The binder covers a mostly helical surface of a nuclear transport factor 2 family protein from Streptomyces. Leucine, histidine and tyrosine side chains form a patch there, with aspartates nearby, and the neighboring strands add arginines and another histidine. The binder is an antibody Fv. Every structure and every outcome described here comes from computational prediction, not measurement.

Target sequence: MNSRHAGRVPPSPVVTDSGVDHVRLAYHYLDSGDLDGYGSLLHAGLLGVAELERPAIGARHHITRIVAEGDCVVAMGRVAPQQREFVDVFTLSAEGMLRACRRYYAGAVR

Starting design: VH: EVQLVQSGAEVKKPGSSVKVSCKASGYTFTDYEISWVRQAPGQGLEWMGEIDPGSGYTYYAQKFQGRVTITADESTSTAYMELSSLRSEDTAVYYCARLAKGGLYIEYWGQGTLVTVSS VL: NFMLTQPHSVSESPGKTVTISCTRSSGNIGPGHIQWYQQRPGSAPTTVIYRGNKRRSGVPDRFSGSIDSSSNSASLTISGLKTEDEADYYCQSKDVRSNTLVFGGGTKLTVL

Modelled complex:
């Protein structure tokens, strides 16, 4: 039992795999503008994944690789139409729902 | 209005290839994926693969990997599906289909192209 | 990859209600959307239900979709059956691991 915070117990490998599916679905829902579908993937009580901006109309995520361990899922890919490379780091709940996400972009700001 | 207009029916011999075209109109061609789905006579629907015309990314069903090539020509708003090493089991109606935003389901279907493979 | 299983055929009388099931073999059906397509003889399919329970524009409100997480299945329900509802019906979901559109085997609806 984690002594510091509730929900520190790492999910089982089966739950982690379910979390990876939720990450893949999240991009499909965001690209479709289906905010209800996206919301259904979020851990209850989350302030939202504010770090994931709602994509512009016509944005499409192409995931090239996902790696996952315990409660952490890392998705790597590109966002069309500009083909910007990104890395998203997700944190999963004990049930495999999305708790947090932080996005990193490759390349210089100019 | 969105339209997907496919090329006409074809009769092919075993061992040859077929290339079916799908001309899209009524929307921005590069904003939506195009899937290809076939249906053998009296049978169900079978997904073959898809292309994102904006990026050129393709995905193929494992059953067709190595035999199917899906391409898109942005300048003509046309997608193509080529199936090689044809056999009699490939006799089917071939549909192109535009996915909805997000790529989870089909929103518009082409009229279908009958490909008959006979010796 | 998962499979979607549908009954081969169902039949019912005009004015009655029919339910067509679609069962997913592995993985949870709930978060994944289930779509339903109608195909009349000689025609391309058309989308009637998307995102599990949403009707496409022009589809009568006697068509409805639902998900049952406990049986890992989806259902298409058609009430007030009309002879024009005779068609093949396919359920579909996306396998996000392989980016595959997975179709059920199809159900032939006969209105007697």
């Amino acid at each position: 039992m984690n002594s510091r915070h509730a929900g520190r117990v790492p999910p089982s490998p089966v739950v982690t795999d379910s979390g990876v599916d939720h990450v893949r679905l999240a991009y499909h829902y965001l690209d479709s503008g289906d905010l209800d579908g996206y919301g259904s993937l979020l851990h209850a009580g989350l302030l939202g994944v504010a770090e994931l901006e709602r994509p512009a109309i016509g944005a499409r995520h192409h995931i090239t690789r996902i790696v996952a361990e315990g409660d952490c899922v890392v998705a790597m890919g590109r966002v069309a139409p500009q083909q910007r490379e990104f890395v998203d780091v997700f944190t999963l709940s004990a049930e495999g729902m999305l708790r947090a996400c932080r996005r990193y972009y490759a390349g210089a700001v100019r | 209005e969105v339209q997907l207009v496919q090329s006409g029916a074809e009769v092919k011999k075993p061992g040859s290839s077929v290339k079916v075209s799908c001309k899209a109109s009524g929307y921005t061609f590069t904003d939506y994926e195009i899937s290809w789905v076939r249906q053998a006579p009296g049978q169900g629907l079978e997904w073959m693969g898809e292309i994102d015309p904006g990026s050129g990314y393709t995905y193929y069903a494992q059953k067709f990997q190595g035999r199917v090539t899906i391409t898109a020509d942005e300048s003509t708003s046309t997608a193509y599906m080529e199936l090689s090493s044809l056999r009699s089991e490939d006799t089917a109606v071939y549909y192109c289909a535009r996915l909805a935003k997000g790529g989870l389901y089909i929103e518009y279907w082409g009229q279908g192209t009958l490909v008959t493979v006979s010796s | 990859n998962f499979m979607l299983t549908q009954p081969h055929s169902v039949s019912e009388s005009p004015g009655k209600t029919v339910t067509i099931s679609c069962t997913r073999s592995s993985g949870n059906i709930g978060p994944g959307h289930i779509q339903w397509y109608q195909q009349r003889p000689g025609s391309a399919p058309t989308t009637v239900i998307y995102r599990g329970n949403k009707r496409r524009s022009g589809v009568p409100d006697r068509f409805s979709g639902s998900i049952d997480s406990s049986s890992n299945s989806a259902s298409l329900t058609i009430s007030g059956l009309k002879t024009e509802d005779e068609a093949d019906y396919y359920c579909q979901s996306k396998d996000v691991r392989s980016n595959t559109l997975v179709f059920g085997g199809g159900t032939k609806l006969t209105v007697l």

Binder residues are labeled HC (heavy chain) or LC (light chain), and unlabeled residues belong to the target. Numbering is sequential along each chain and follows no antibody scheme. Each round mutates the best design so far, called the reference, and is compared with it.

Round 1 combines HC Asp52Ala and HC Leu104Tyr. The aspartate, in CDR-H2, forms a salt bridge with Arg60 and a hydrogen bond with His62, while the CDR-H3 leucine rests against His28 and Tyr29. The pair is predicted to be strongly deleterious, and no reliable binding mode emerges. Either the lost charge pair or crowding by the larger ring could be responsible.

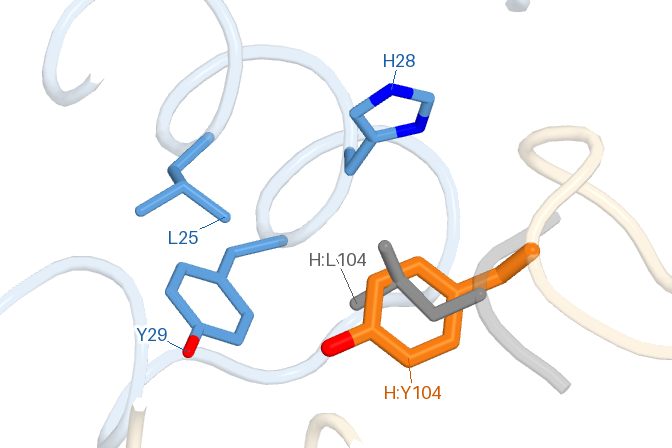
HC Leu104Tyr is shown with the old side chain in gray, the new one in orange, and target Leu25, His28 and Tyr29 in blue. Here and below, any dashes link polar atoms that lie close in one sampled model; some don't hold up in repeat predictions, and the text doesn't count them.

Round 2 introduces HC Leu104Asn, LC Pro31Gly and LC Val96Thr. The CDR-L1 proline contacts His22 and makes a backbone hydrogen bond to Tyr29, and the CDR-L3 valine lies against Arg24 and Leu25. The calculation strongly disfavors this variant and cannot place it confidently. All three mutations reduce nonpolar surface, which probably weakens packing on the helical patch.

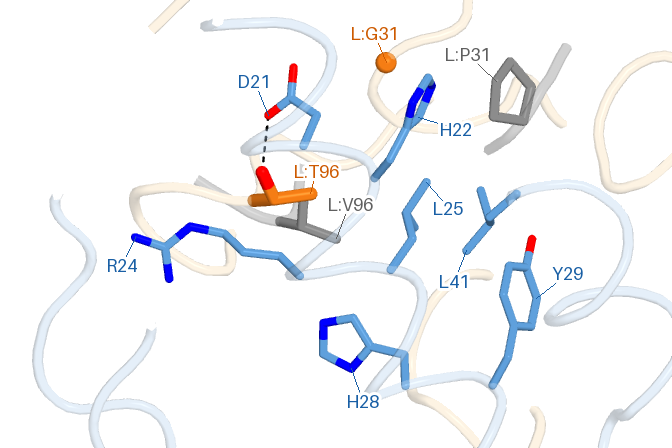
LC Val96Thr and LC Pro31Gly appear with His22, Arg24, Leu25 and Tyr29.

Round 3 pairs HC Leu104Val with HC Gly102Glu, at a glycine whose backbone hydrogen-bonds to His28. The result is a far poorer predicted binder with an uncertain position on the target. CDR-H3 may lack room for a side chain at the glycine, and valine may fall short of leucine's reach.

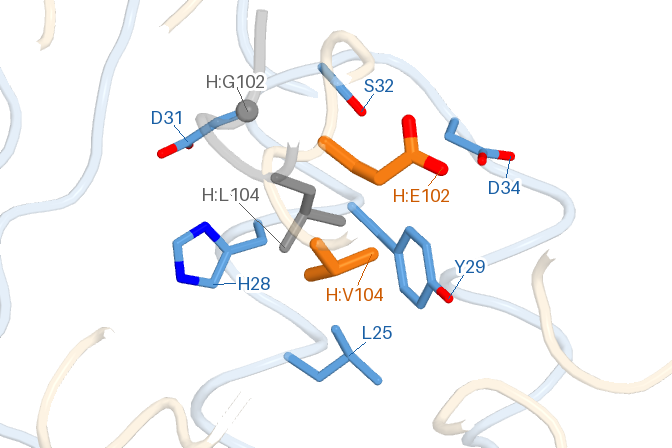
HC Gly102Glu and HC Leu104Val are drawn with Leu25, His28 and Tyr29.

Round 4 tests HC Asp52Arg, HC Tyr59Leu and HC Lys101Glu. The aspartate pairs with Arg60, the tyrosine grazes His62, and the lysine leans on Ser32. The set is predicted to be very harmful and gives no dependable complex. Repulsion between the new arginine and Arg60 is a plausible cause, though it is not tested alone.

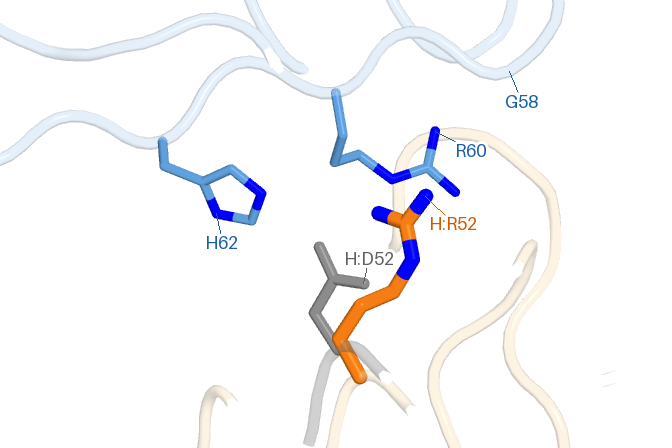
HC Asp52Arg is shown with Gly58, Arg60 and His62.

Round 5 makes HC Gly54Glu, HC Gly102Ala and LC Arg97Ile. The first glycine only brushes Arg60, the second bonds to His28, and the arginine forms a salt bridge with Asp21. This combination is heavily disfavored by the calculation, and its placement is unresolved. Losing the salt bridge or restricting the CDR-H3 backbone could account for that.

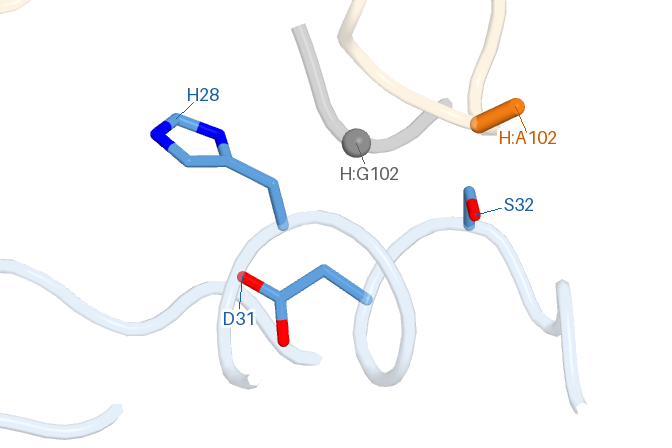
HC Gly102Ala, overlaid on the earlier design's pose, appears with His28, Asp31 and Ser32.

Round 6 joins HC Gly54Glu to LC Gly32Arg, replacing a CDR-L1 glycine in faint contact with Leu25 and Tyr29. The pair is predicted to be beneficial and enters the reference. The glutamate forms a salt bridge with Arg60 and a hydrogen bond with His62, which HC Asp52 releases. The arginine lies along Tyr29, Asp36 and Gly37 and pairs with Asp34. Both new side chains meet opposite charges, so either may contribute, and the other two mutations of round 5 become the likelier causes of that loss.

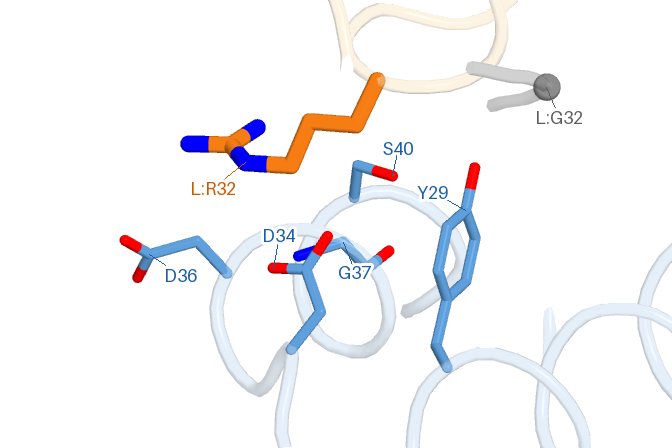
LC Gly32Arg is drawn with Tyr29, Asp34, Asp36 and Gly37.

Round 7 brings together HC Glu33Asp, HC Ala100Pro and LC Gly30Lys. The CDR-H1 glutamate just reaches Arg60, and the other two residues have no consistent target contact. The variant is a much poorer predicted binder and lacks a trustworthy pose. The contacts do not explain this, although proline might distort CDR-H3.

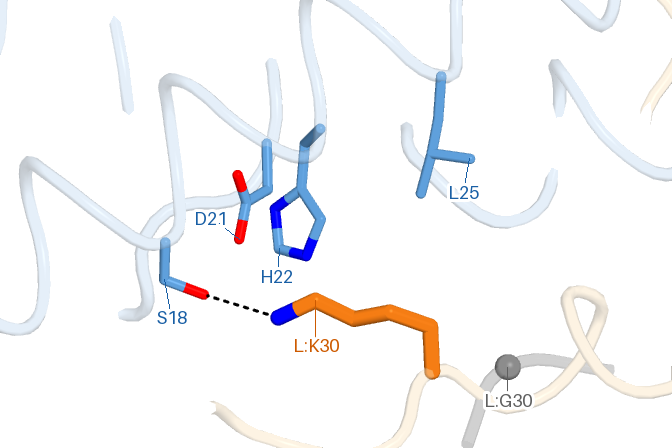
LC Gly30Lys appears with Ser18, Asp21, His22 and Leu25.

Round 8 applies LC Pro31Thr, LC Arg32Tyr and LC Asn99Ile. In the reference, the proline now rests on Ser40, the arginine pairs with Asp34, and the asparagine skims His28. The calculation favors the set, and it is carried forward. Threonine contacts Leu41 and makes a backbone hydrogen bond to Tyr29, tyrosine covers His22 and Leu25, and isoleucine finds no steady partner. Elsewhere, HC Leu104 gains Leu25, HC Asp52 regains its bond to His62, and HC Glu54 pairs with Arg78, while LC Arg97 loses its packing against Asp21. Fuller coverage of the helical patch may outweigh the salt bridge given up at Asp34.

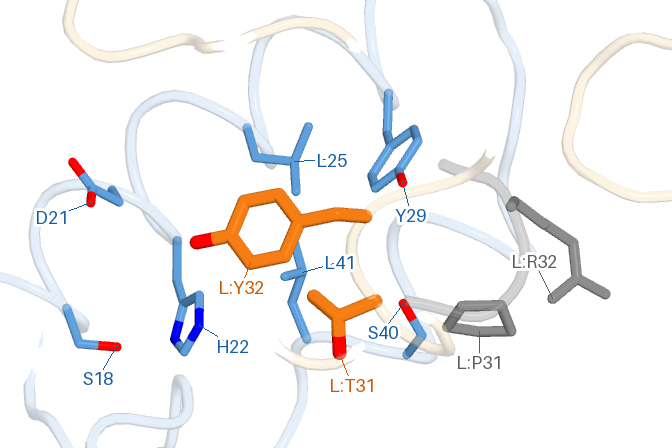
LC Arg32Tyr and LC Pro31Thr are shown with His22, Leu25, Tyr29 and Leu41.

Round 9 repeats HC Glu33Asp and LC Gly30Lys, this time with the reversion LC Ile99Asn. The glutamate by now has a salt bridge with Arg60, the glycine grazes Ser40, and the isoleucine has no regular contact. These mutations are predicted to be helpful, and the variant becomes the reference. Aspartate keeps the salt bridge, while lysine and asparagine only brush Ser40 and His28, respectively. Such similar contacts leave the gain unexplained. The result points to HC Ala100Pro as the problem in round 7, although the backgrounds differ.

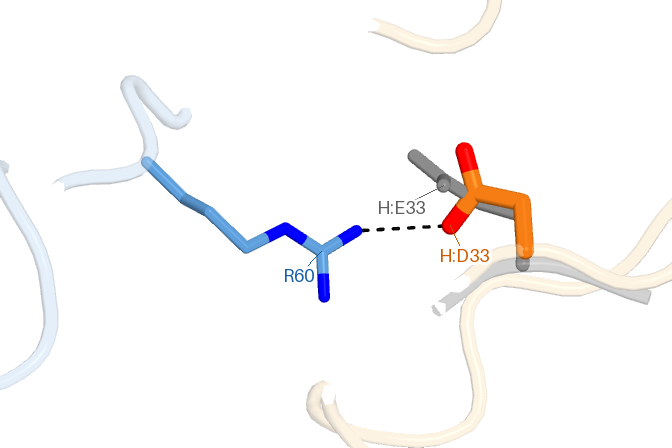
HC Glu33Asp is drawn with Arg60.

Round 10 tests LC Lys30Tyr, LC Thr31Gln and LC Val96Ile. The lysine sits near Ser40, the threonine engages Tyr29 and Leu41, and the valine nestles among Asp21, Arg24, Leu25 and His28. The predicted effect is strongly deleterious. The new tyrosine takes over His22 and Leu25 as LC Tyr32 shifts to Tyr29, Asp36 and Gly37. Glutamine holds no lasting contact, isoleucine misses His28, and HC Leu104 loses Leu25. The two tyrosines may be competing for one site.

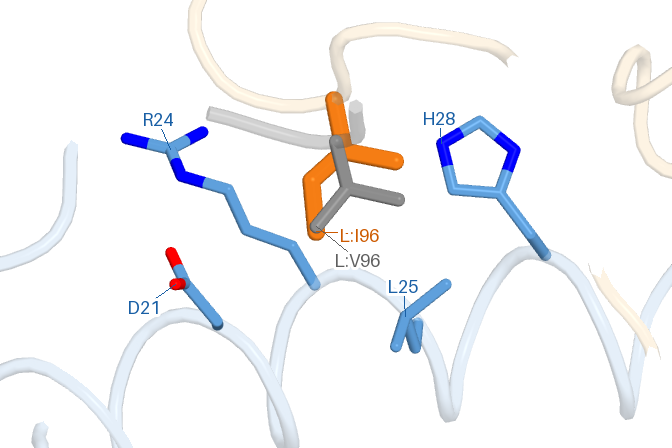
LC Val96Ile appears with Asp21, Arg24, Leu25 and His28.

Round 11 combines HC Tyr32Arg, HC Leu104Thr and LC Arg51Leu. The tyrosine lightly touches Arg60, the leucine spans Leu25, His28 and Tyr29, and the CDR-L2 arginine pairs with Asp34 and bonds to the backbone of Ser32. This is a far poorer predicted binder. Threonine retains only His28, LC Leu51 touches Asp34 without either polar bond, and HC Arg32 stays marginal. New packing by HC Lys101 and LC Arg97 apparently cannot offset these losses.

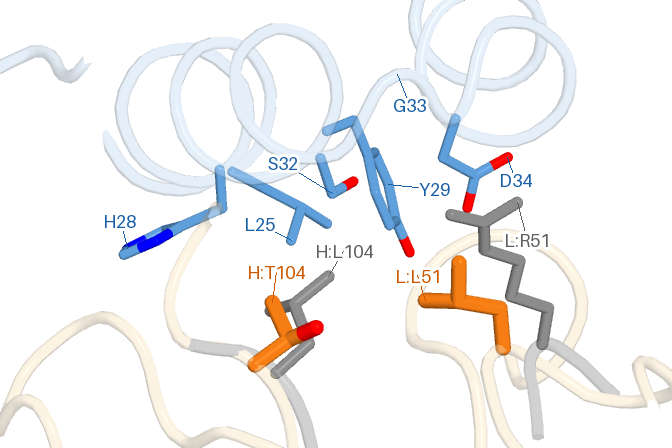
LC Arg51Leu and HC Leu104Thr are shown with Leu25, His28, Tyr29, Ser32 and Asp34.

Round 12 restores three starting residues through HC Asp33Glu, LC Thr31Pro and LC Tyr32Gly. The outgoing residues contact Arg60, Tyr29 and Leu41, and His22 and Leu25, respectively. The reversal is predicted to be harmful. Glutamate barely reaches Arg60, which pairs with HC Glu54, and proline keeps the Tyr29 bond but trades Leu41 for Ser40. Glycine cannot replace the ring's packing, and neighboring LC His33 leaves Tyr29 and Asp34 for Leu25. A looser fit of CDR-L1 is probably part of the cause.

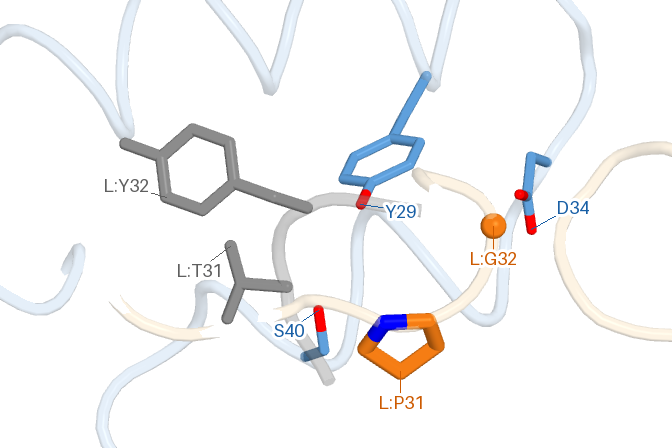
LC Thr31Pro and LC Tyr32Gly are drawn with Tyr29, Asp34 and Ser40.

Round 13 pairs HC Ser55Phe, at a serine that grazes Arg78, with LC Thr31Asp, at the threonine on Leu41. The calculation disfavors the pair. Phenylalanine spreads over His62, Arg78, Val79, Ala80 and Gln83, and its CDR-H2 neighbors also gain contacts. Aspartate bonds to His22 and keeps the Tyr29 bond but leaves Leu41. Meanwhile HC Leu104 loses Leu25, LC Tyr32 loses His22, and LC His33 loses its bond to Tyr29. Added contact on the strands seems not to repay a weaker fit on the helices.

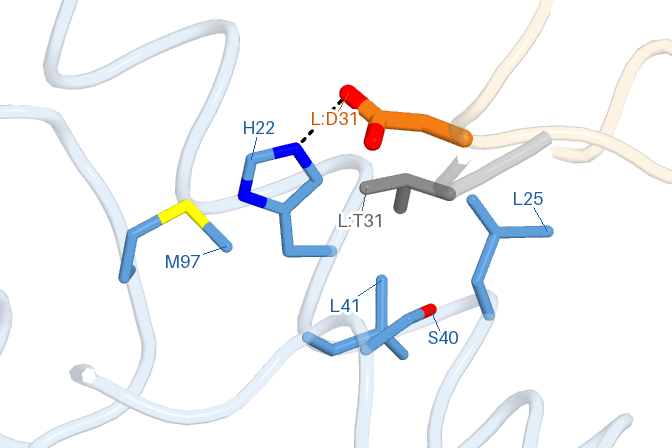
LC Thr31Asp appears with His22, Leu25, Ser40 and Leu41.

Round 14 introduces HC Asp33Asn, LC Tyr32Arg and LC Asn99Ile, at residues that respectively pair with Arg60, cover His22 and Leu25, and skim His28. The set is predicted to be highly deleterious, with no credible docking arrangement. Both light-chain replacements occur in earlier references, which casts suspicion on neutralizing the aspartate, perhaps compounded by removing the ring.

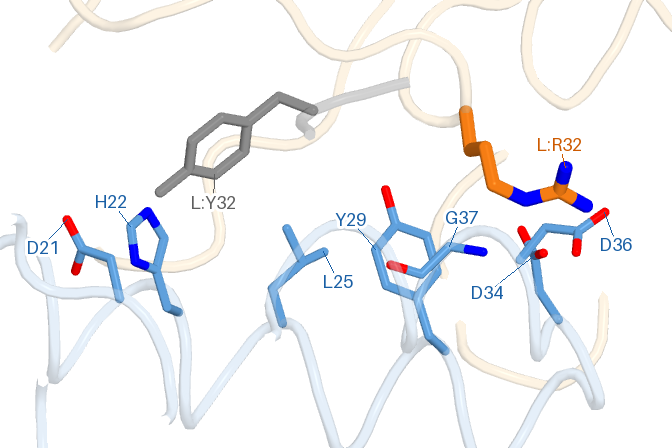
LC Tyr32Arg, overlaid on the earlier design's pose, is shown with His22, Leu25, Tyr29 and Asp34.

Round 15 makes LC Tyr32Arg, LC His33Asn and LC Gly52Asp. The histidine lies against Tyr29, bonds to it through the backbone, and also bonds to Asp34, whereas the glycine has no stable contact. The variant is strongly disfavored by the calculation. Arginine recovers its round 6 contacts, but asparagine only brushes Leu25 and aspartate finds no partner. LC Thr31 also loses Leu41, and LC Arg51 loses Ser32. The restored salt bridge appears to be a poor exchange for the contacts of the two rings.

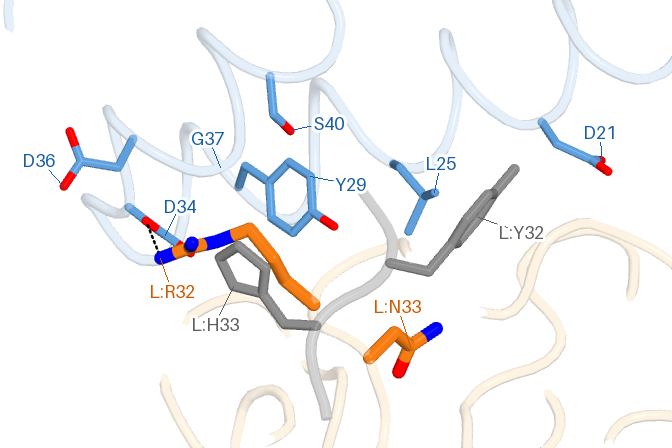
LC Tyr32Arg and LC His33Asn are drawn with Leu25, Tyr29, Asp34 and Asp36.

Round 16 applies LC Thr31Pro, LC Tyr32Gly and LC His33Asp to the stretch that contacts His22, Leu25, Tyr29, Asp34 and Leu41. A much poorer predicted binder results. Proline preserves the backbone bond to Tyr29, but glycine and aspartate hardly touch that residue, and HC Leu104 loses Leu25. Removing both rings likely strips away packing, and Asp34 may repel the added negative charge.

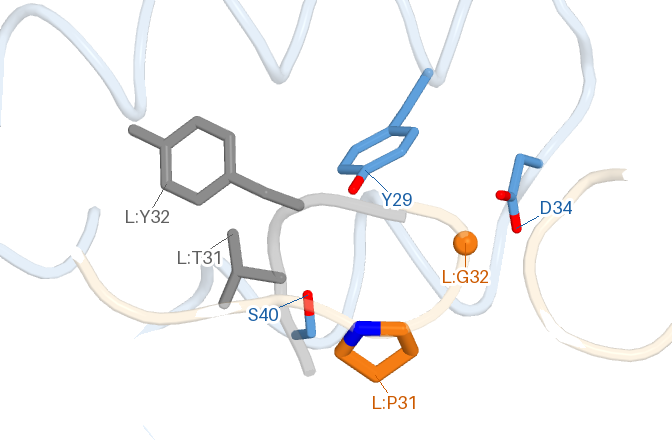
LC Thr31Pro and LC Tyr32Gly appear with Tyr29, Asp34 and Ser40.

Round 17 tests HC Leu104Lys, LC Arg51Ile and LC Arg97Asp. The leucine sits on the helical patch, and the arginines pair with Asp34 and Asp21, respectively. Together the mutations are predicted to be very harmful, and the binder cannot be placed reliably. Each is a plausible mismatch: lysine brings charge to a packing site, isoleucine cannot form a salt bridge, and aspartate would face another acid.

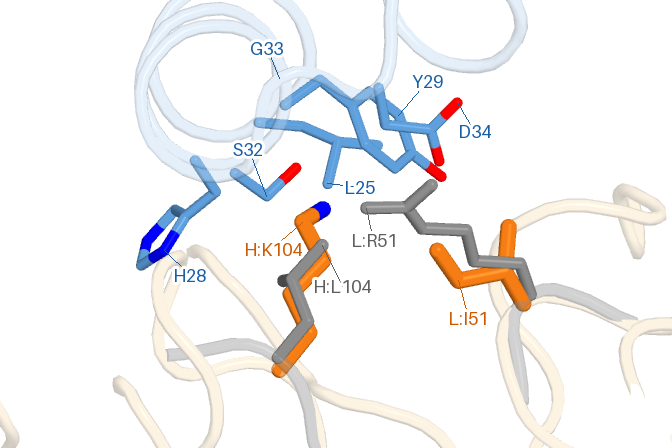
HC Leu104Lys and LC Arg51Ile, overlaid on the earlier design's pose, are shown with Leu25, His28, Tyr29 and Asp34.

The best design overall comes from round 9 and is a far better predicted binder than the start, with a confidently modelled interface. It carries HC Glu33Asp, HC Gly54Glu, LC Gly30Lys, LC Pro31Thr and LC Gly32Tyr.

Final design: VH: EVQLVQSGAEVKKPGSSVKVSCKASGYTFTDYDISWVRQAPGQGLEWMGEIDPESGYTYYAQKFQGRVTITADESTSTAYMELSSLRSEDTAVYYCARLAKGGLYIEYWGQGTLVTVSS VL: NFMLTQPHSVSESPGKTVTISCTRSSGNIKTYHIQWYQQRPGSAPTTVIYRGNKRRSGVPDRFSGSIDSSSNSASLTISGLKTEDEADYYCQSKDVRSNTLVFGGGTKLTVL

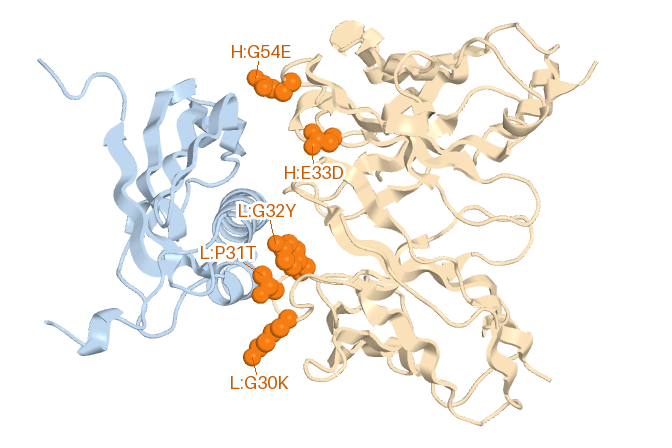
The final complex shows the target in pale blue and the binder in pale orange, with side chains that differ from the start as orange spheres.

Because every round changes several residues, preferences at single positions are inferences. On the strands, the predictions favor acidic side chains: HC Asp33 and HC Asp52 at Arg60, and HC Glu54 hydrogen-bonded to His62 and Gln83. On the patch formed by His22, Leu25, His28 and Tyr29, they favor closely fitted aliphatic residues at HC Leu104 and LC Val96 and rings at LC Tyr32 and LC His33. LC Thr31 adds a compact side chain against Leu41, and HC Gly102 supplies a backbone bond to His28. At the target's Asp34 and Asp21, the favored partners are the positive charges of LC Arg51 and LC Arg97. The predictions disfavor designs that neutralize or reverse these charge pairs, change the size or polarity of HC Leu104, add a side chain at HC Gly102 or a proline at HC Ala100, or remove or displace the CDR-L1 rings.